Scientist: The target is the CCL2-like lectin domain-containing protein from Crepidotus variabilis: MSKPTAGRYVIYSRVLSSTGQKLSLTYSGNQNEGLTITPLANTPKQMWVIKDSSSTTSYISPYTSSGDEVGWGAGPVVLPPGGYVWTLRGGDWGYTIQDGAKTAYWSVGNAAVNTKVSIGKDNGTLSRWIFEKA

The starting minibinder is: MKRFEEMTPDEKVQYLRNLVEELRRDPGSSEIVNILRSLMPIMDQDDLAALLSILLYALYNQGPSPELAAVLEQLIRETNAYLREIRRRRQ

Predicted structure:
């Protein structure tokens, strides 16, 4: 499966909240703060710019600060640009987002509003993401 | 055997993982650190990104000792510096 084309996206969990809401990857606006999932509302803080790095890896930047990039802290966090690439691969349940060596996955522990995104073991559908052009 | 630059991407990743695992066993090893430093100038962007990922996994997911964490943080800074330089030259 090929990675998403470069462009602007909302990125939301494969798993809906208990009330049926799509939960979208959200930047708080503050660097080094963990990314969370919040109800999809197409706000600027829920928009992400995907830029090519290689045929299988991409940079991910927040739309509201497109000169910055998602890097690796205690989970994915927005940082000044460095070398942080992510392997984006499509599958039956949506995309996985893995590090550049394909070791760990972006996941949530549950599909609840304001859950922080972690990087760790494959957690099934909770490690799957839908990329929609915005 | 093979020179690093002649390895496939999978071979490179495994080789780098093995070096970092050896470093985990002996965080004070200047030999392993020096090998990694000698490779960085000949790594392309994908190689450096893989190394960065391996170092970050070791730092954040493998519970390193304070001594190992300090070494990993230094190597991460150096790897990022090479990646930033490669991106600057390509712009």
């Amino acid at each position: 499966m090929s990675k998403p084309t470069a462009g602007r996206y909302v990125i939301y969990s494969r798993v809906l909240s208990s009330t049926g809401q799509k939960l979208s990857l959200t930047y708080s606006g503050n660097q080094n703060e963990g990314l969370t999932i919040t109800p999809l509302a197409n706000t600027p803080k829920q928009m992400w710019v995907i830029k090519d790095s290689s045929s299988t890896t991409s940079y991910i930047s927040p739309y509201t600060s497109s000169g910055d990039e998602v890097g690796w802290g205690a989970g994915p966090v927005v940082l000044p640009p460095g070398g942080y690439v992510w392997t984006l691969r499509g599958g039956d349940w949506g995309y996985t987002i893995q590090d550049g060596a394909k070791t760990a996955y972006w996941s949530v522990g549950n599909a609840a509003v304001n859950t922080k995104v972690s990087i760790g073991k494959d957690n099934g559908t909770l490690s799957r993401w839908i990329f929609e052009k915005a | 055997m093979k020179r690093f630059e002649e390895m496939t991407p999978d071979e490179k990743v495994q080789y780098l993982r093995n070096l970092v695992e050896e470093l985990r066993r002996d965080p004070g090893s200047s030999e392993i650190v020096n090998i990694l430093r000698s490779l960085m100038p000949i790594m392309d962007q994908d190689d450096l990104a893989a190394l960065l990922s391996i170092l970050l996994y070791a730092l954040y997911n493998q519970g390193p000792s304070p001594e190992l964490a300090a070494v990993l943080e230094q190597l991460i800074r150096e790897t990022n510096a090479y990646l930033r330089e490669i991106r600057r030259r390509r712009q």

Where do they meet?

Colleague: The structures and outcomes here are all computed, not measured. The target offers strand residues Tyr59, Glu69 and Trp72, plus loops that include Pro81 to Val85 and Asp99 to Ala104. The binder's third helix lies against Trp72 and both loops, its fourth reaches Tyr59, Glu69 and Gly82 to Tyr84, and its first touches Ala101 and Thr103.

Scientist: The starting design is the current lead. Its Asn80, in helix 4, hydrogen-bonds to the target's Tyr84 and Gly83 backbone. How would N80E fare?

Colleague: It is predicted to fare far worse, with no reliable bound arrangement. A negative charge may be unwelcome here, and glutamate cannot donate hydrogen bonds as an amide does.

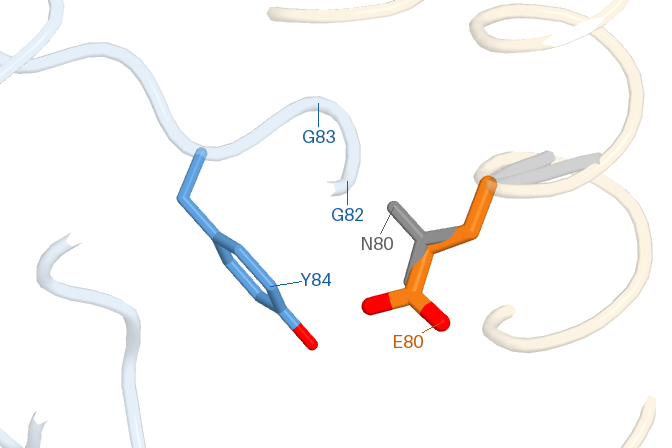
N80E overlaid on the earlier pose near target Gly82, Gly83 and Tyr84, with the old side chain gray, the new one orange and target residues blue. Here and below, any dashes link polar atoms that lie close in one sampled model; the text follows the consensus of the predictions, so the two can differ.

Scientist: In helix 4, Leu83 rests on target Gly83, while binder Arg84 grazes target Pro81 and Gly82. What does L83D/R84K do to the bound state?

Colleague: The modelled bound state is greatly destabilised, and the binder's placement becomes uncertain. Burying aspartate where leucine sat could be costly, but the two changes cannot be separated.

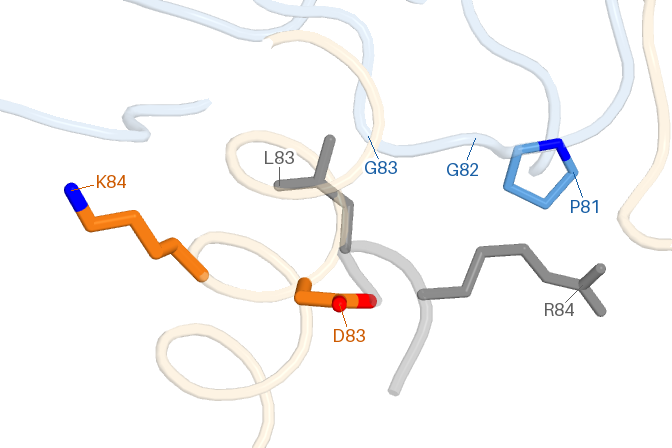
L83D/R84K beside target Pro81, Gly82 and Gly83.

Scientist: Binder Arg87, also in helix 4, lies against target Tyr59, forms a salt bridge with Glu69 and hydrogen-bonds to the Gly82 backbone. Is L83I/R87Y, which also replaces that leucine, a poorer binder?

Colleague: Yes, far poorer by prediction, with no convincing complex. Tyrosine cannot keep the salt bridge, and isoleucine branches closer to the backbone than leucine. Either could contribute.

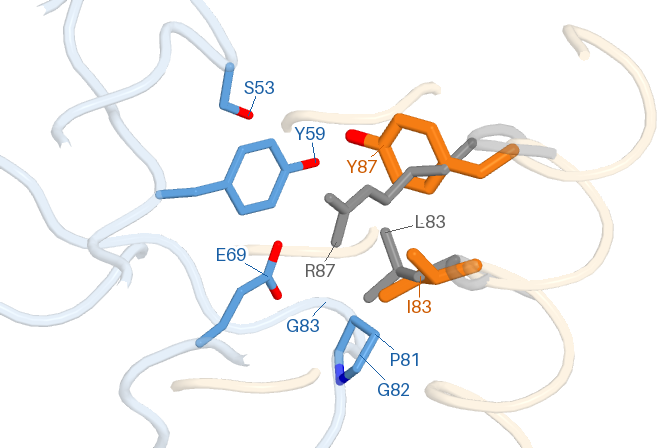
L83I/R87Y overlaid on the earlier pose near target Tyr59, Glu69, Gly82 and Gly83.

Scientist: Leu56 in helix 3 sits against target Trp72 and Tyr84. Briefly, how does L56S change binding?

Colleague: It greatly boosts predicted binding, and this mutant becomes the current lead. Ser56 still touches both aromatic residues and gains a hydrogen bond to target Tyr84, while binder Asn80 loses its own bond to that tyrosine. A small hydroxyl-bearing side chain probably fits this space better than leucine.

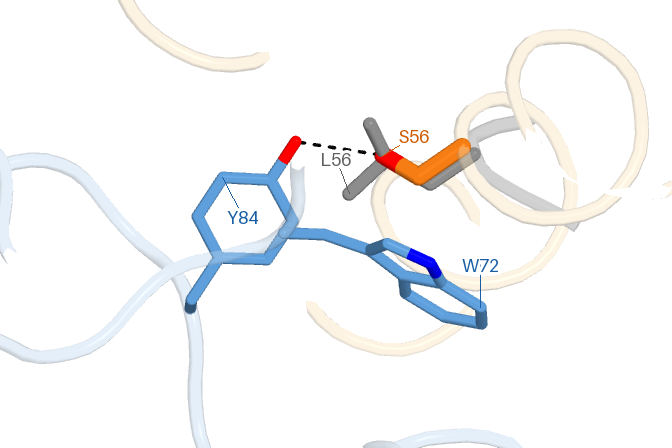
L56S beside target Trp72 and Tyr84.

Scientist: Arg90, near the end of helix 4, has no lasting contact with the target. Does R90Q tend to improve or spoil binding?

Colleague: It seems to do neither in the predictions. Gln90 also stays free of the target, which probably explains the indifference. The change is not kept.

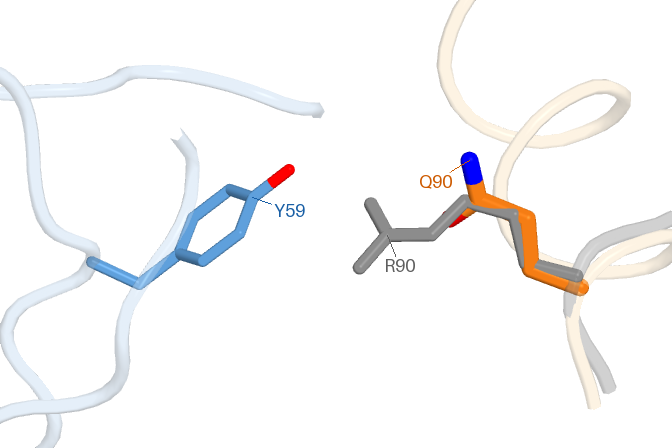
R90Q shown with target Tyr59.

Scientist: Leu52 in helix 3 leans on target Gly83 and Tyr84. Were the binder to carry L52S, how would it compare with the current lead?

Colleague: It is expected to bind worse. Ser52 makes no steady contact, binder Ser56 loses its packing and hydrogen bond with target Tyr84, and binder Asn80 loses its bond to target Gly83. Leucine's bulk appears to seat this loop for its neighbours.

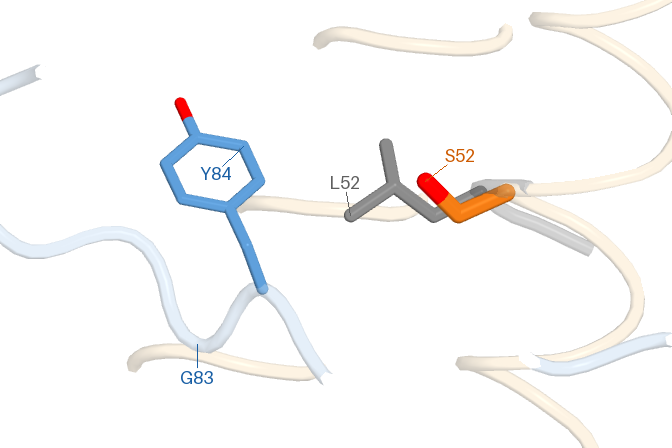
L52S beside target Gly83 and Tyr84.

Scientist: Ile76 in helix 4 only brushes target Tyr84. How would you characterise the impact of I76T?

Colleague: The computed bound state is destabilised. Thr76 brushes the same tyrosine, but binder Ile54 no longer packs against target Ala101, nor binder Ser56 against target Tyr84. The effect may be indirect, with isoleucine helping to position the binder's helices.

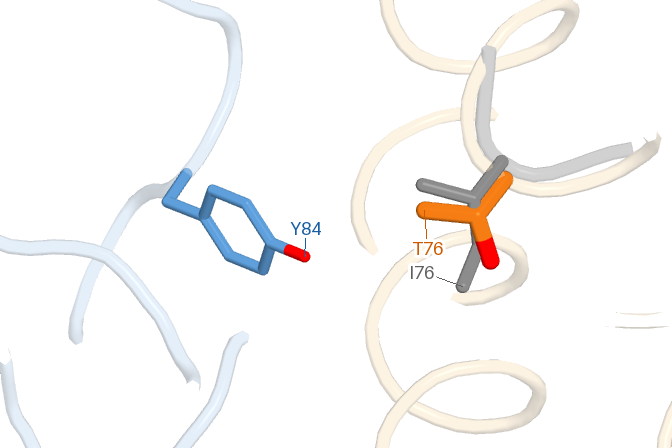
I76T near target Tyr84.

Scientist: Binder Ser53, in helix 3, nestles against target Asp99, Gly100 and Ala101, hydrogen-bonding to the Gly100 backbone. Is S53N a poorer binder than the current lead?

Colleague: Yes, it is predicted to be much poorer, and it cannot be placed reliably. Asparagine is also polar, but probably too large for such a close approach to the backbone.

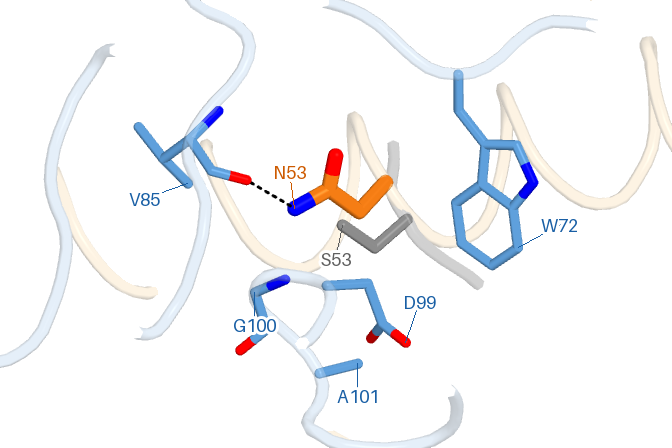
S53N among target Trp72, Val85, Asp99, Gly100 and Ala101.

Scientist: Tyr60 in helix 3 covers target Trp72 and Gly73. How does Y60N change binding?

Colleague: It severely erodes predicted binding, leaving no trustworthy pose. A short amide presumably cannot replace the broad surface that an aromatic ring presents to tryptophan.

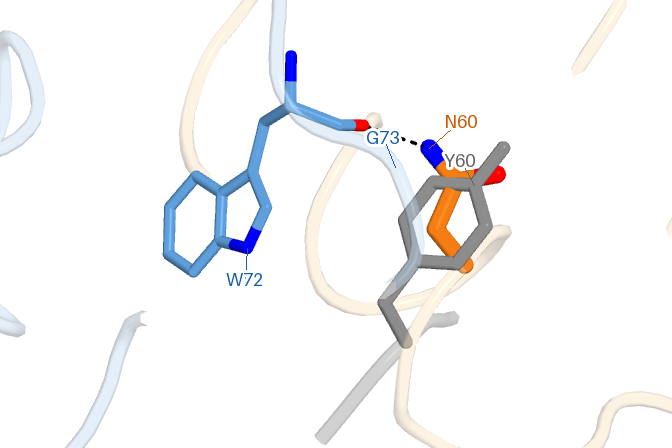
Y60N beside target Trp72 and Gly73.

Scientist: Binder Ser56 touches target Trp72 and Tyr84 and hydrogen-bonds to the latter. Does S56R improve or spoil binding?

Colleague: It is expected to spoil it badly, and no dependable complex emerges. With serine ahead of both leucine and arginine, limited room is a plausible explanation, and burying a charge could add to the cost.

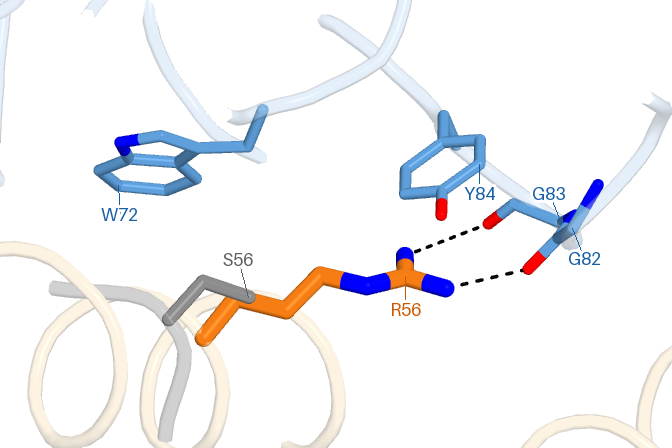
S56R among target Trp72, Gly82, Gly83 and Tyr84.

Scientist: Next along helix 3, Tyr57 contacts target Trp72, Thr103 and Ala104. How would the binder fare with Y57Q?

Colleague: Far worse than the current lead, the prediction says, with its position unresolved. The ring likely fills the space between the target's tryptophan and that loop in a way flexible glutamine cannot.

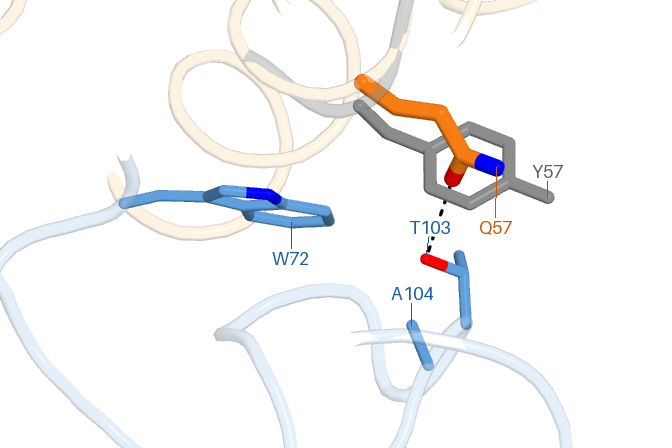
Y57Q beside target Trp72, Thr103 and Ala104.

Scientist: Ala50 in helix 3 sits on target Ala101, and binder Arg87 still engages target Tyr59, Glu69 and Gly82. How does A50M/R87K affect the bound state?

Colleague: It is strongly destabilised in the model, with no credible arrangement to inspect. Methionine may crowd the loop, or lysine may miss arginine's geometry despite keeping its charge. This mutant cannot tell us which.

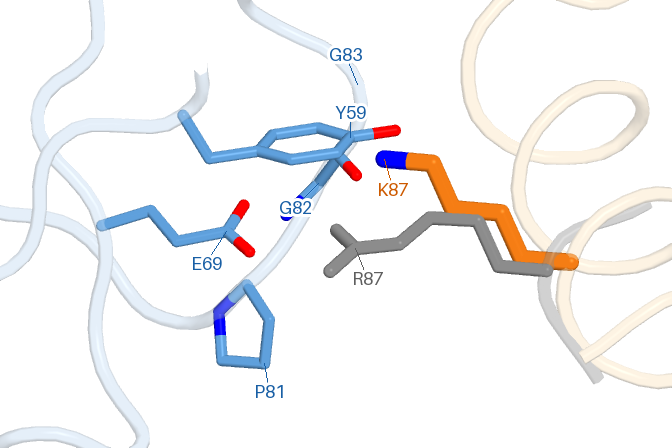
R87K overlaid on the earlier pose near target Tyr59, Glu69 and Gly82.

Scientist: Pro9 in helix 1 has no stable target contact, and Asp46 in helix 3 just skims target Ser54. Is P9E/D46E a poorer binder?

Colleague: No, it is predicted to be better, and both changes join L56S in the current lead. Glu9 makes no steady contact and Glu46 still skims the same serine, so the contacts do not explain the gain. Neither change can take the credit alone.

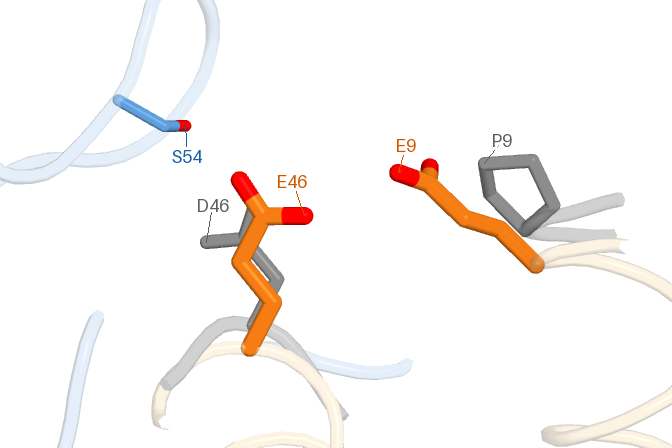
P9E/D46E shown with target Ser54.

Scientist: Arg17 in helix 1 hydrogen-bonds to the target's Thr103 and Ala101 backbone. What does R17M do to binding?

Colleague: It sharply erodes computed binding. Met17 has no lasting hold on the target, and binder Ser53, Ile54 and Ser56 lose their packing against target Gly100, Ala101 and Tyr84, respectively. Arginine's hydrogen bonds, which methionine cannot supply, may help keep helix 3 seated.

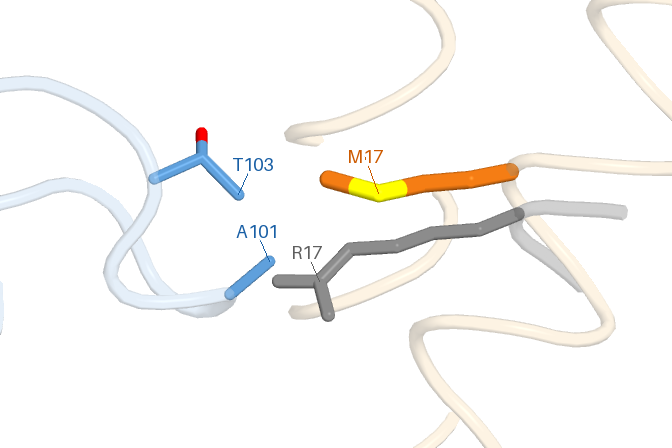
R17M beside target Ala101 and Thr103.

Scientist: In the current lead, Asn80 hydrogen-bonds to the backbone of target Gly83. Does N80Q tend to improve or spoil binding?

Colleague: It improves predicted binding and is carried into the current lead. Gln80 lies against target Gly82 and hydrogen-bonds to its backbone, while binder Arg87 gives up its own bond there. Glutamate has similar reach but fared far worse in the starting design, suggesting that extra length helps when the end group is a neutral amide able to donate a hydrogen bond.

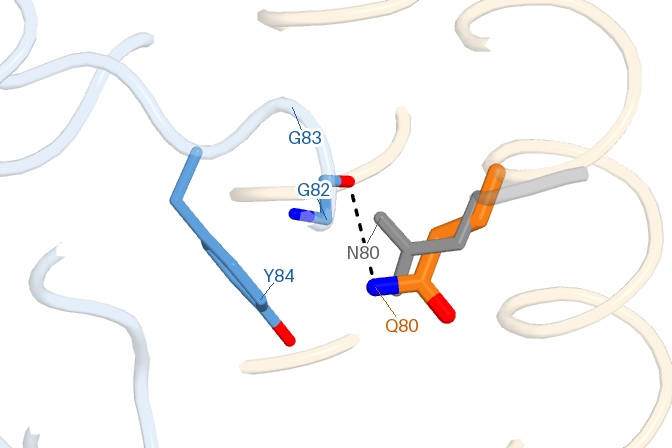
N80Q beside target Gly82, Gly83 and Tyr84.

Scientist: That leaves binder Arg87 resting on target Tyr59 and paired with Glu69. How would R87M fare?

Colleague: Far worse, by prediction. Met87 only grazes the tyrosine and forms no salt bridge. Binder Gln80 gains a hydrogen bond to target Tyr84, but binder Ser56 loses its bond and packing there, and binder Leu52 comes off target Gly83. Losing the charge pair may let the interface shift.

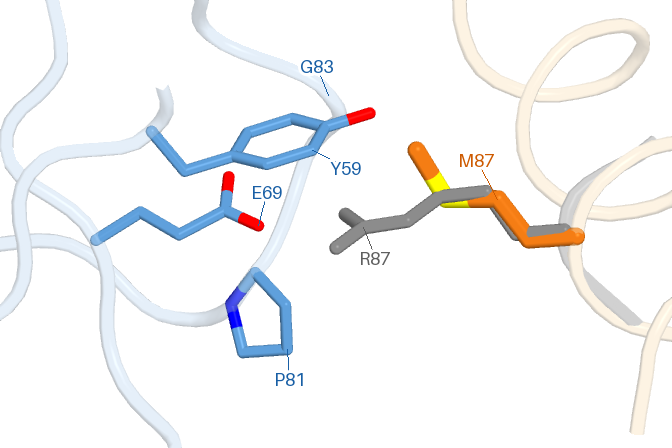
R87M near target Tyr59, Glu69, Pro81 and Gly83.

Scientist: What impact does R87F, replacing the same arginine at target Tyr59 and Glu69, have on the bound state?

Colleague: The modelled complex is greatly destabilised. Phe87 settles on target Gly83 instead, with the same gains and losses elsewhere as methionine. An aromatic ring apparently cannot stand in for arginine's flat, charged tip.

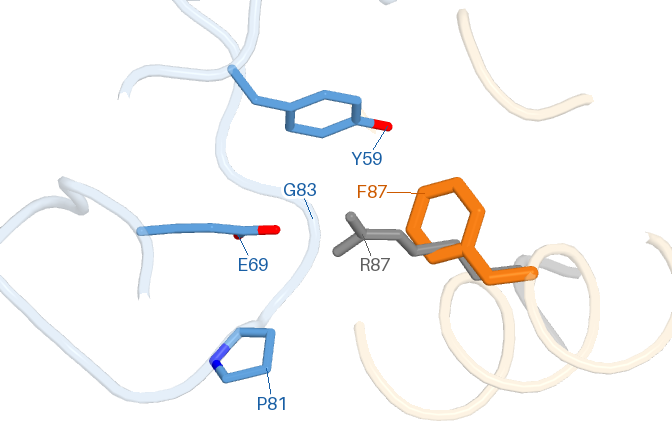
R87F near target Tyr59, Glu69, Pro81 and Gly83.

Scientist: Ala49 in helix 3 contacts target Val85. Is A49G/R87I, which also removes that salt-bridging arginine, a poorer binder?

Colleague: Yes, it is computed to be far poorer. Gly49 only brushes target Val85 and Gly100, and binder Ile87 scarcely reaches target Tyr59 and Gly83. The shifts elsewhere match those of R87M and R87F, so losing arginine could suffice, though glycine may also loosen the helix.

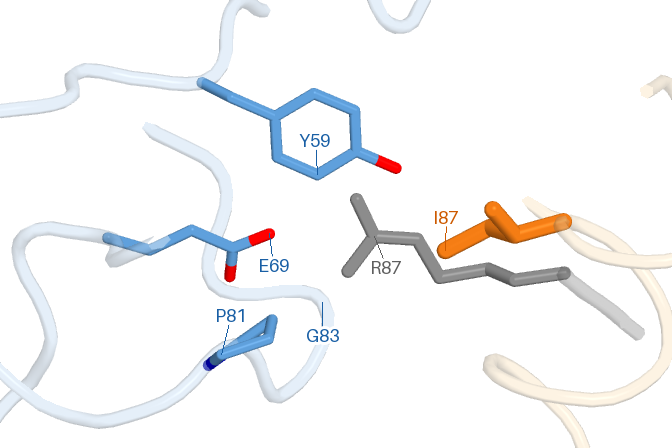
R87I near target Tyr59, Glu69, Pro81 and Gly83.

Scientist: Which design comes out best overall?

Colleague: The one carrying P9E/D46E/L56S/N80Q. It is predicted to bind far better than the start, with a confidently modelled interface: MKRFEEMTEDEKVQYLRNLVEELRRDPGSSEIVNILRSLMPIMDQEDLAALLSILSYALYNQGPSPELAAVLEQLIRETQAYLREIRRRRQ

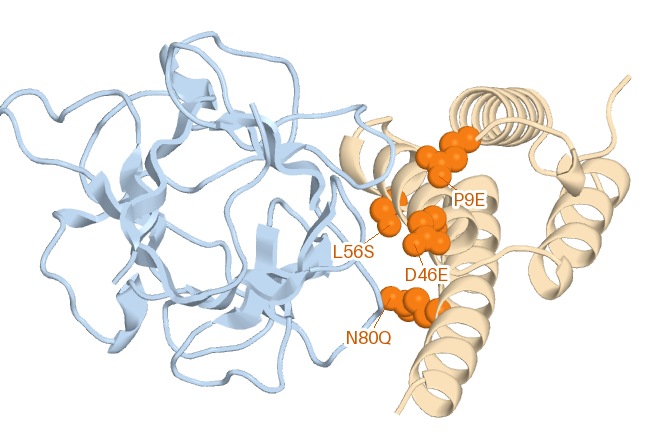
The final complex, with the target pale blue, the binder pale orange and the side chains of P9E/D46E/L56S/N80Q as orange spheres.

Scientist: What does this target want from a binder?

Colleague: In helix 3, the predictions favor aromatic rings at 57 and 60 against target Trp72, and leucine at 52 against target Gly83 and Tyr84. Among these large side chains they favor small hydroxyl-bearing ones: serine at 53 for the target's Gly100 backbone, and serine at 56 for its Tyr84.

On the neighbouring helices, they favor arginine at 17 for target Ala101 and Thr103, arginine at 87 for target Tyr59 and Glu69, and glutamine at 80 for the target's Gly82 backbone. Isoleucine does better than threonine at binder position 76. Leucine at 83 looks worth keeping, and glutamates at 9 and 46 help together, but that evidence comes only from paired changes.

The predictions argue against bulk at binder positions 53 and 56, a negative charge at 80, smaller polar residues at 52, 57 and 60, and hydrophobic replacements for the arginines at 17 and 87.